The surface covered by this nanobody was a stretch of helices and adjoining loops on a DUF4157 domain-containing protein from Myxococcota, where charged side chains lay among nonpolar and aromatic ones. All structures and effects on binding described here were computed predictions about that interface, not measurements.

Target sequence: MKAIDTREARLRLDTYIEELARRPHPVRIVRKGGCWHQRCAAAGLKLVTFGGQRTYLTHYVTTLGRTIYVPDDFDTWSPTRAWQILRHELVHVAQFERYGWGLMILLYGVLPLPLGLSWFRARFEMEAYAETLRAVAESEGMDVARSIELREEIVRRFTGPDYAWMWPFPGMVRRWIAEALARIEREGVAVKAEPSA

Starting nanobody: QLQLQESGPGLVKPSETLSLTCTVSGGSISDGLDAWSWIRQPPGKGLEWIGSIVSGESPDFNPSLKNRVTISVDTSKNQFSLKLSSVTAADTAVYYCARSRAIDRGSLSRGQGTLVTVSS

A model of the two together, with the target as the first chain:
């Protein structure tokens, strides 16, 4: 029996969304434009950053609890990219399930002591980026997942302004990425590379 | 900074092929990180994804358009193109090109759009 053609990216995305909805505790996908607490979060970010963070409501995908908040234009994204980002965000759903809202917000969102609270944010994001790397390997191949270009884009997310310089140690982040890629090769496709065998 | 510009004829006769080109500036189309997409919005309707291409891969297409759509890349001109064959009045829409990246957690970078009318 042949594997499902993974080039049918729309089918893969739609199947994944159905799986999220069928979970024992369903995962919801909500457009950010109509969500009152996302509007409050955006206003708070704008206030705290003196207007510097203006794109939260319109640009970023975010997760709170079991809800993934997507930009209003999400339905026009390429299905491959939409699928990859949902894979990333489900890791954050799992983190909320594991630690609860209070501890998760404390560990991820509180202005951290150096190394301590930034450490947890960095590890939480690296766990999610490990899943991004796996999704890229499944959809675009391992050569793309291990490319230097992708590695350095991820490093910039830790060492640059997008996450407020949460972990400005690029060598350490590169090591974390290498560890994630090694696990992906062992677990996912090390012997067989057939996603639906 | 990345800019996308759609170009092509604004009027296409029924049964002919709609052909559009997206010119990319401020970035390289040959990067392995980006998905390059065509999107359209028929009058009075929502946005519809037409298809995407990721560097070095076969294009992915909307199943409802799959047998009429071709997307191609010209790396020497830093452009990617849409061809939609056998058009009808239902294909009248504003057409956009767009870029997304594997690790982007936000909205697409999208061009201004170009209206294409299918009419005799």
């Amino acid at each position: 029996m042949k594997a499902i053609d993974t080039r049918e990216a729309r089918l893969r995305l739609d199947t994944y969304i159905e799986e999220l909805a069928r979970r024992p505790h369903p995962v919801r996908i909500v457009r950010k434009g109509g969500c009152w607490h996302q509007r409050c979060a955006a206003a708070g970010l704008k206030l705290v950053t003196f207007g510097g963070q203006r794109t939260y409501l319109t640009h970023y995908v975010t997760t709170l609890g079991r809800t993934i908040y997507v930009p209003d234009d999400f339905d026009t994204w390429s299905p491959t990219r939409a699928w990859q980002i949902l894979r990333h965000e489900l890791v954050h759903v799992a983190q909320f399930e594991r630690y609860g809202w209070g501890l998760m917000i404390l560990l991820y969102g509180v202005l951290p002591l150096p190394l301590g609270l930034s450490w947890f944010r960095a590890r939480f994001e690296m766990e999610a980026y490990a899943e991004t790397l796996r999704a890229v390997a499944e959809s675009e191949g391992m050569d793309v997942a291990r490319s230097i270009e992708l590695r350095e884009e991820i490093v910039r997310r830790f060492t640059g302004p997008d996450y407020a310089w949460m972990w400005p140690f690029p060598g350490m982040v590169r090591r974390w990425i290498a560890e994630a890629l090694a696990r992906i090769e062992r677990e996912g496709v090390a012997v067989k590379a057939e996603p639906s065998a | 900074q990345l800019q996308l510009q759609e170009s092509g004829p604004g009027l296409v006769k029924p049964s002919e092929t709609l052909s559009l080109t997206c010119t990319v500036s401020g970035g390289s189309i040959s990067d392995g990180l980006d998905a390059w997409s065509w999107i359209r919005q028929p009058p009075g309707k929502g946005l519809e994804w037409i298809g995407s291409i990721v560097s070095g891969e076969s294009p992915d297409f909307n199943p409802s358009l799959k047998n009429r759509v071709t997307i191609s890349v010209d790396t020497s001109k830093n452009q990617f193109s849409l061809k939609l064959s056998s058009v009808t009045a239902a294909d009248t829409a504003v057409y956009y090109c767009a870029r997304s990246r594997a690790i982007d957690r936000g909205s697409l970078s999208r061009g201004q759009g170009t209206l294409v009318t299918v009419s005799s």

Numbering runs sequentially along each chain rather than by an antibody scheme, and residues are the binder's unless marked as the target's. At the start, the framework rested against target R10, T76 and P79, and CDR1 met target R81. CDR2 lay beside target E140, while CDR3 reached from target H59 to target R157. Each variant was built on and compared with the best design so far, called the reference.

With R105Y and L108S present, the binder's hold was predicted to loosen. R105 had formed salt bridges with target E89 and E125, and L108 had leaned on target W77. The variant could not be placed reliably, but tyrosine lacks the charge for those bridges and serine offers little surface to an aromatic ring, so either replacement could have been responsible.

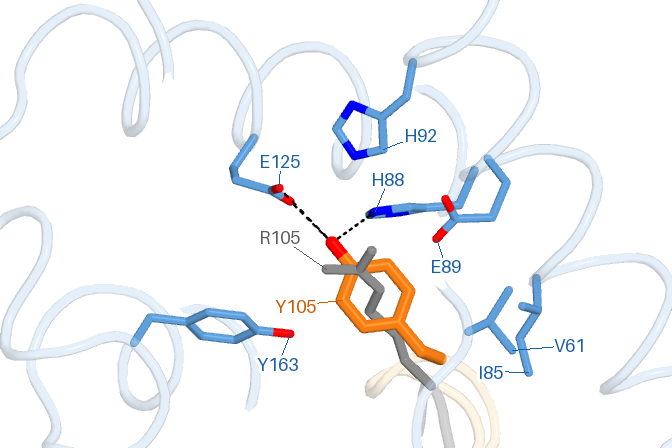
R105Y is shown near target H88, E89 and E125, with the old side chain gray, the new one orange and target residues blue. Dashes in these pictures mark polar contacts in a single prediction; a bond that most other predictions lack is treated as absent in the text.

Computed ranking placed A35W with A102E below the reference. Both alanines had touched target R81, and no dependable arrangement emerged for their replacements. Glutamate near arginine might look attractive, but any such benefit was evidently insufficient alongside the much bulkier tryptophan.

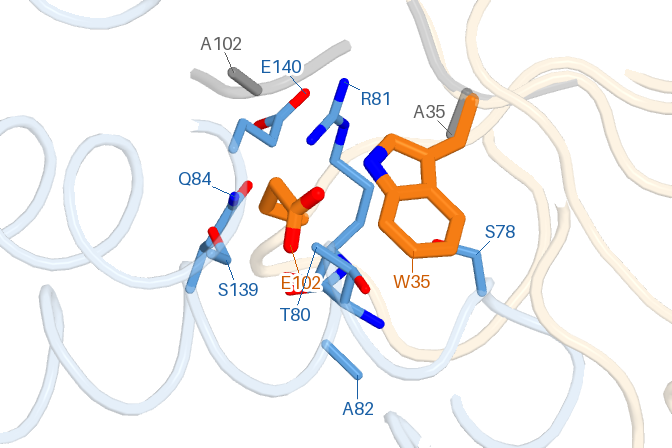
A35W and A102E are overlaid on the reference pose near target R81, Q84 and E140.

The predicted effect of S58Q with G106L was unfavorable. S58 had made no consistent contact, whereas G106 had shared a backbone hydrogen bond with target H59. Leucine may have disturbed that close approach, though the modelled complex was too uncertain to show it.

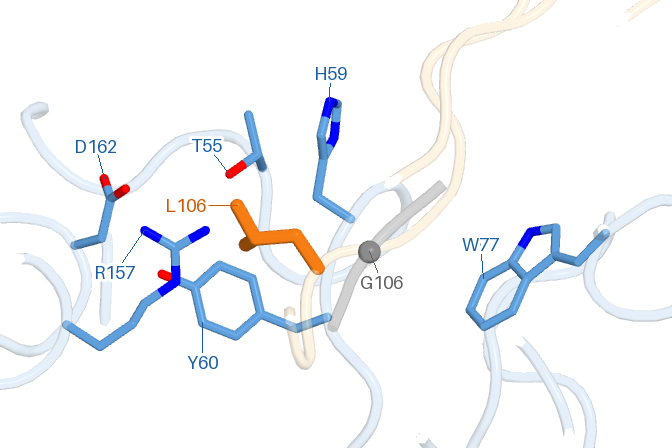
G106L is shown with target H59, Y60 and W77.

The E57R and L108I replacements seemed to help greatly in the prediction, and this variant became the reference. E57 had lacked a steady partner, but R57 formed a salt bridge with target E140 and lay against target V144, despite approaching the positive target R81. I108 kept the contact with target W77. Reversing the charge beside an acidic residue was the likelier source of the gain, although neither replacement was tested alone.

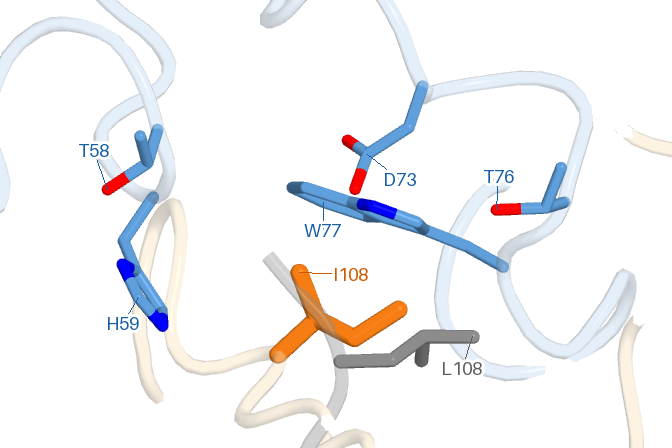
L108I is shown with target D73, T76 and W77.

D34L with S52N was predicted to be strongly affinity-reducing. D34 had only grazed target R81, as S52 had target S78, and the variant had no trustworthy placement. Such faint contacts did not explain so large a loss.

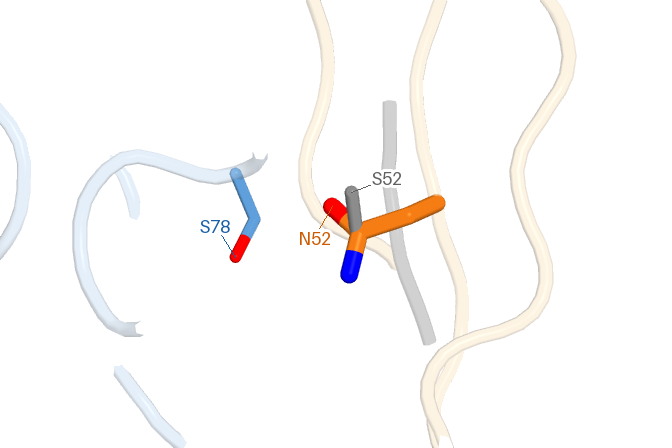
S52N is shown beside target S78.

Once L33Y and G106V were introduced, the modelled hold loosened sharply. L33 had nestled against target E149, L150 and E153 while its backbone hydrogen-bonded to target R81, and G106 had skimmed the region around target Y60. The new geometry was unresolved. A rigid ring may have fitted poorly at 33, or the branched valine may have restricted the CDR3 backbone.

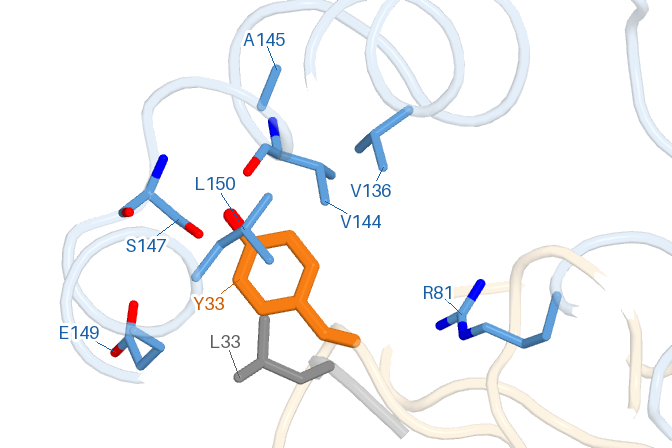
L33Y is overlaid on the reference pose near target R81, E149 and L150.

The calculation placed A102L with I108L above the reference, and both were carried forward. Where alanine had reached only target R81, L102 also met target V136 and L150, suggesting that it filled available nonpolar space. Position 108 returned to its original leucine and still touched target W77. The new reference thus differed from the start only by E57R and A102L, so its advantage did not require isoleucine at 108.

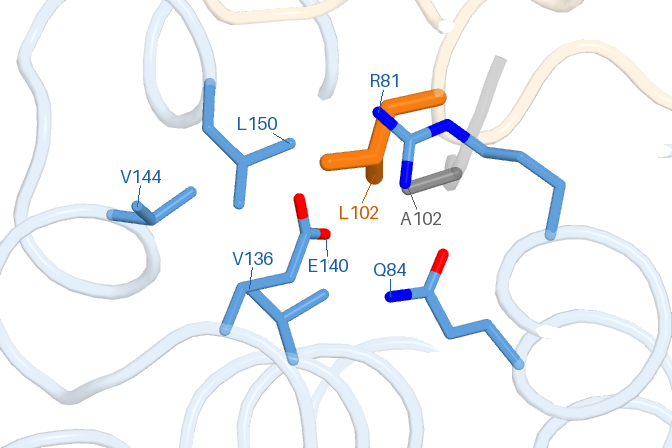
A102L is shown with target R81, V136 and L150.

For D104E with R105L, the computed effect on binding was very unfavorable. E104 formed a salt bridge with target R157, which D104 had only brushed in this comparison, but it also approached the negative target E153. L105 settled against target Y60 and Y163, giving up arginine's bridge to target E89 and hydrogen bonds to target V61. R57 also lost its bridge to target E140. Poorer charge matching overall was a plausible cause.

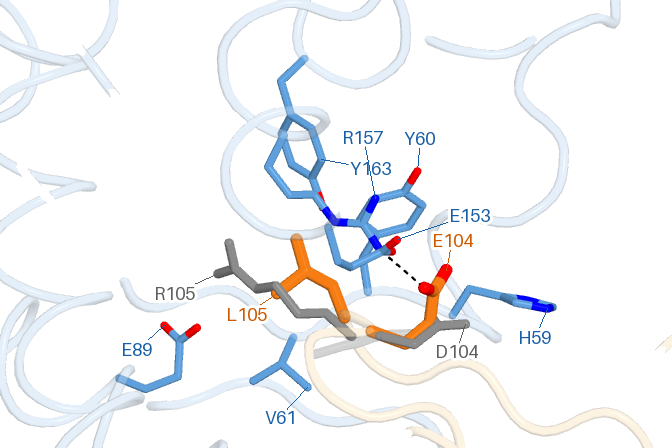
D104E and R105L are shown with target Y60, E89, E153 and R157.

The I103E and L108Y changes appeared to hurt predicted binding badly. I103 had sat among target Y129, E153, I154 and R157, and L108 against target W77. No reliable complex was obtained. Glutamate would have brought charge into a partly nonpolar site that already held an acid, and tyrosine may have been too large at 108.

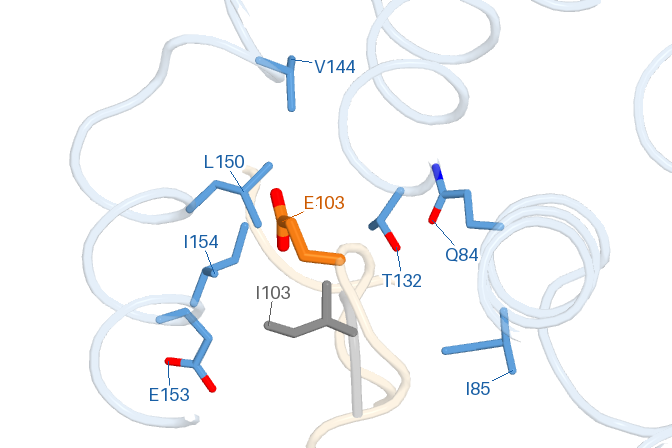
I103E is overlaid on the reference pose near target L150, E153 and I154.

S100A with S107M was classed as strongly affinity-reducing in the model. A100 retained little of serine's contact with target R81. M107 pressed against target W77, which S107 had only skirted, while L108 lost its contact with that ring. Methionine may therefore have displaced a useful neighbor, a reminder that a new contact need not be a net gain.

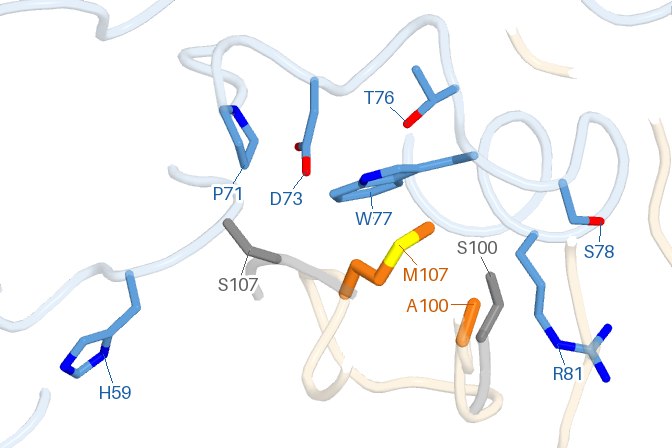
S100A and S107M are shown with target H59, W77 and R81.

With L33D and R105N in place, the binder's grip was expected to weaken greatly. The variant's position was uncertain, but aspartate would have put a negative charge where leucine had met target E149 and E153. Asparagine, being shorter and neutral, could not have reproduced the salt bridge from R105 to target E89.

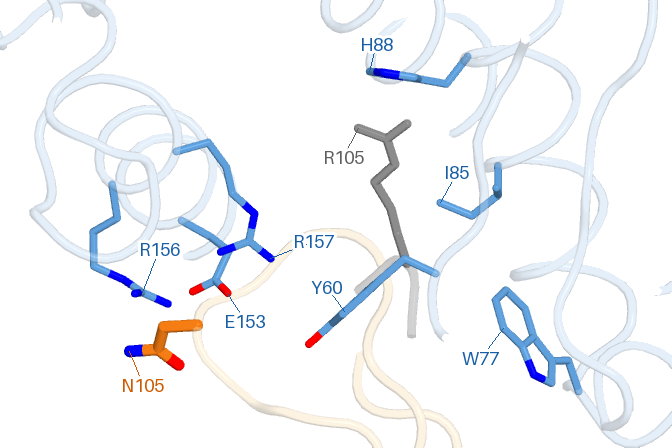
R105N is overlaid on the reference pose near target Y60, I85 and H88.

Modelling put I103D with R105N far below the reference, again without a dependable structure. Besides removing the charge that had paired with target E89, this variant put an acid where isoleucine had touched target Y129, E153 and I154. Like the earlier glutamate, it hinted that negative charge was unwelcome at 103.

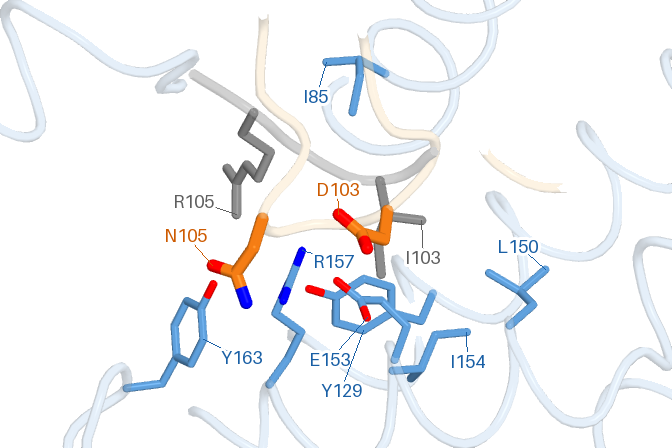
I103D and R105N are overlaid on the reference pose near target Y129, E153 and I154.

The predicted net effect of V54K with R105N was about neutral, and the reference was kept. K54 turned a marginal contact with target E140 into a salt bridge. N105 lost the bridge to target E89 but preserved the hydrogen bonds to target V61 and lay against target I85. Lysine may have offset a loss at 105, or asparagine may have cost little. Either reading cast suspicion on the aspartates in the preceding two variants.

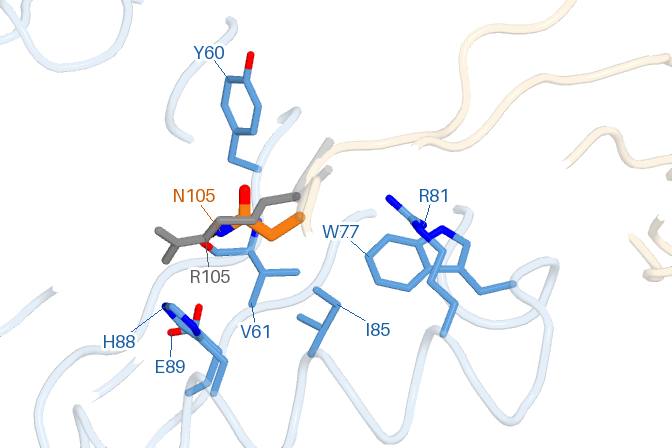
R105N is shown with target V61, I85 and E89.

The I103F and G106Q replacements seemed to improve modelled binding, and this variant became the reference. F103 kept isoleucine's neighbors, added target T132 and L150, and made a backbone hydrogen bond to target R157. Q106 rested on target Y60 and hydrogen-bonded to it, where glycine had made only glancing contact. Fuller packing at 103 and a flexible polar side chain at 106 could both have contributed. Glycine was evidently not required there, despite the earlier leucine and valine results.

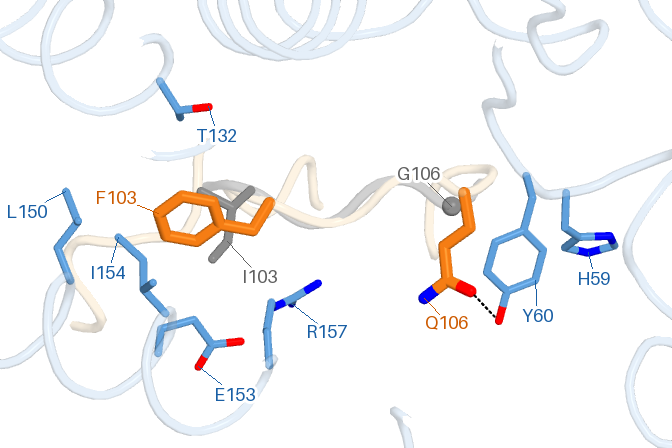
I103F and G106Q are shown with target Y60, T132, L150 and R157.

The prediction marked S37R with F103Y as strongly affinity-reducing. Serine had scarcely reached target S78, whereas R37 bridged to target D73 and hydrogen-bonded to target T76, but also came near the positive target R81. Y103 left target Y129, T132 and I154 and hydrogen-bonded to target E140. The binder shifted, and L33 lost its contacts with target R81 and L150. The new polar bonds apparently did not repay the disruption of the existing fit.

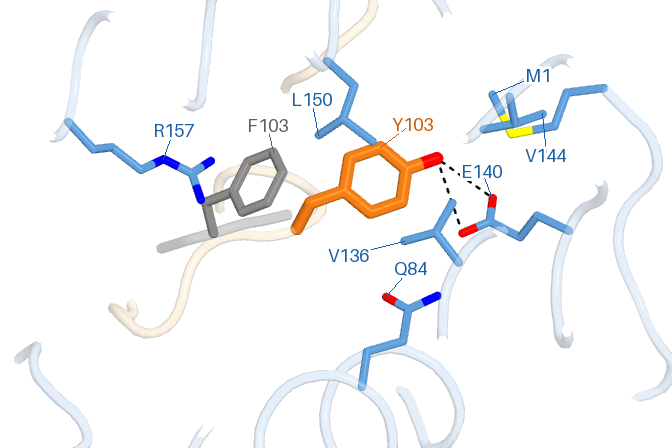
F103Y is shown with target Q84, V136, E140 and L150.

Given D104S and S107G, the computed hold slackened. S104 could not maintain aspartate's salt bridge with target R157, and G107 lost serine's hydrogen bonds to target H59 and D73. Nearby, R105 lost its backbone pairing with target V61, suggesting that these small polar residues had helped seat the surrounding loop.

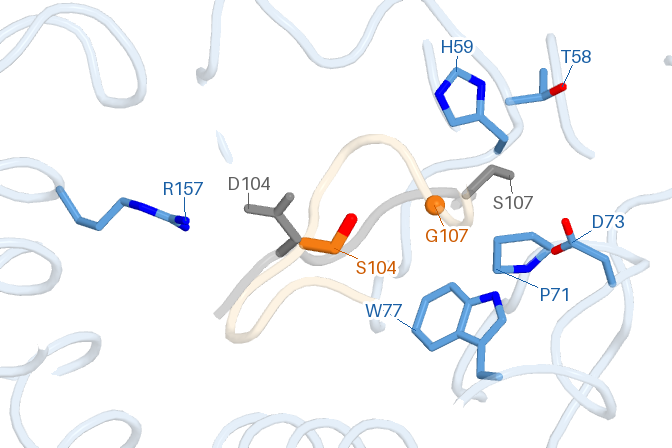
D104S and S107G are shown with target H59, D73 and R157.

R105I with Q106F ranked far below the reference in predicted binding. R105 had paired with target E89, and Q106 had hydrogen-bonded to target Y60. The variant's contacts could not be established, but neither nonpolar side chain could have supplied the same chemistry.

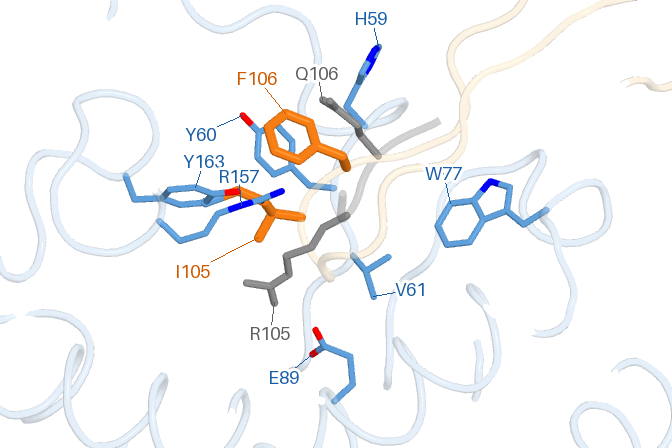
R105I and Q106F are shown with target Y60, V61 and E89.

The best design overall carried E57R, A102L, I103F and G106Q. Its interface was modelled with confidence, and its predicted binding ranked far above that of the start.

Final nanobody: QLQLQESGPGLVKPSETLSLTCTVSGGSISDGLDAWSWIRQPPGKGLEWIGSIVSGRSPDFNPSLKNRVTISVDTSKNQFSLKLSSVTAADTAVYYCARSRLFDRQSLSRGQGTLVTVSS

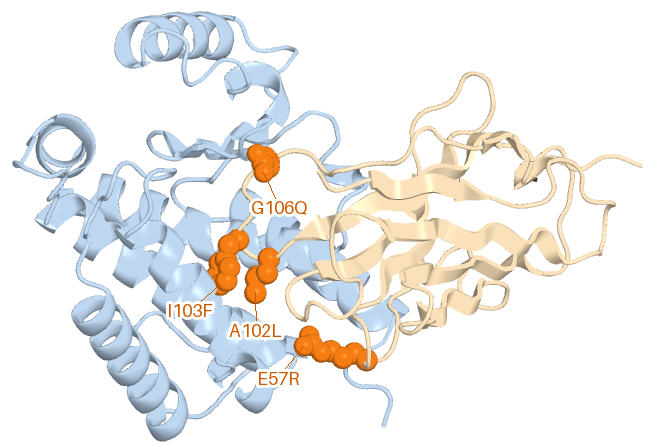
The whole final complex is shown with the target pale blue, the binder pale orange and side chains that differ from the start as orange spheres.

Because replacements came in pairs, the preferences of individual positions remained inferences. The predictions favored a CDR3 that was nonpolar at 102 and 103, with leucine reaching target V136 and L150 and phenylalanine lying among target Y129, T132 and I154. The next stretch did best when polar: aspartate at 104 for target R157, arginine at 105 for target E89, glutamine at 106 for target Y60, and serine at 107 for target H59 and D73. Around this core, they favored leucine at 33 against target L150, leucine or isoleucine at 108 against target W77, and a positive CDR2 side chain, best supported at 57, within reach of target E140.

The predictions disfavored variants with acids at 33 or 103, near target E153, and those with nonpolar side chains at 105 or 106. They also disfavored gaining contacts at the price of displacing a neighbor or shifting the binder, as seen in the variants with methionine at 107 or with arginine at 37 and tyrosine at 103.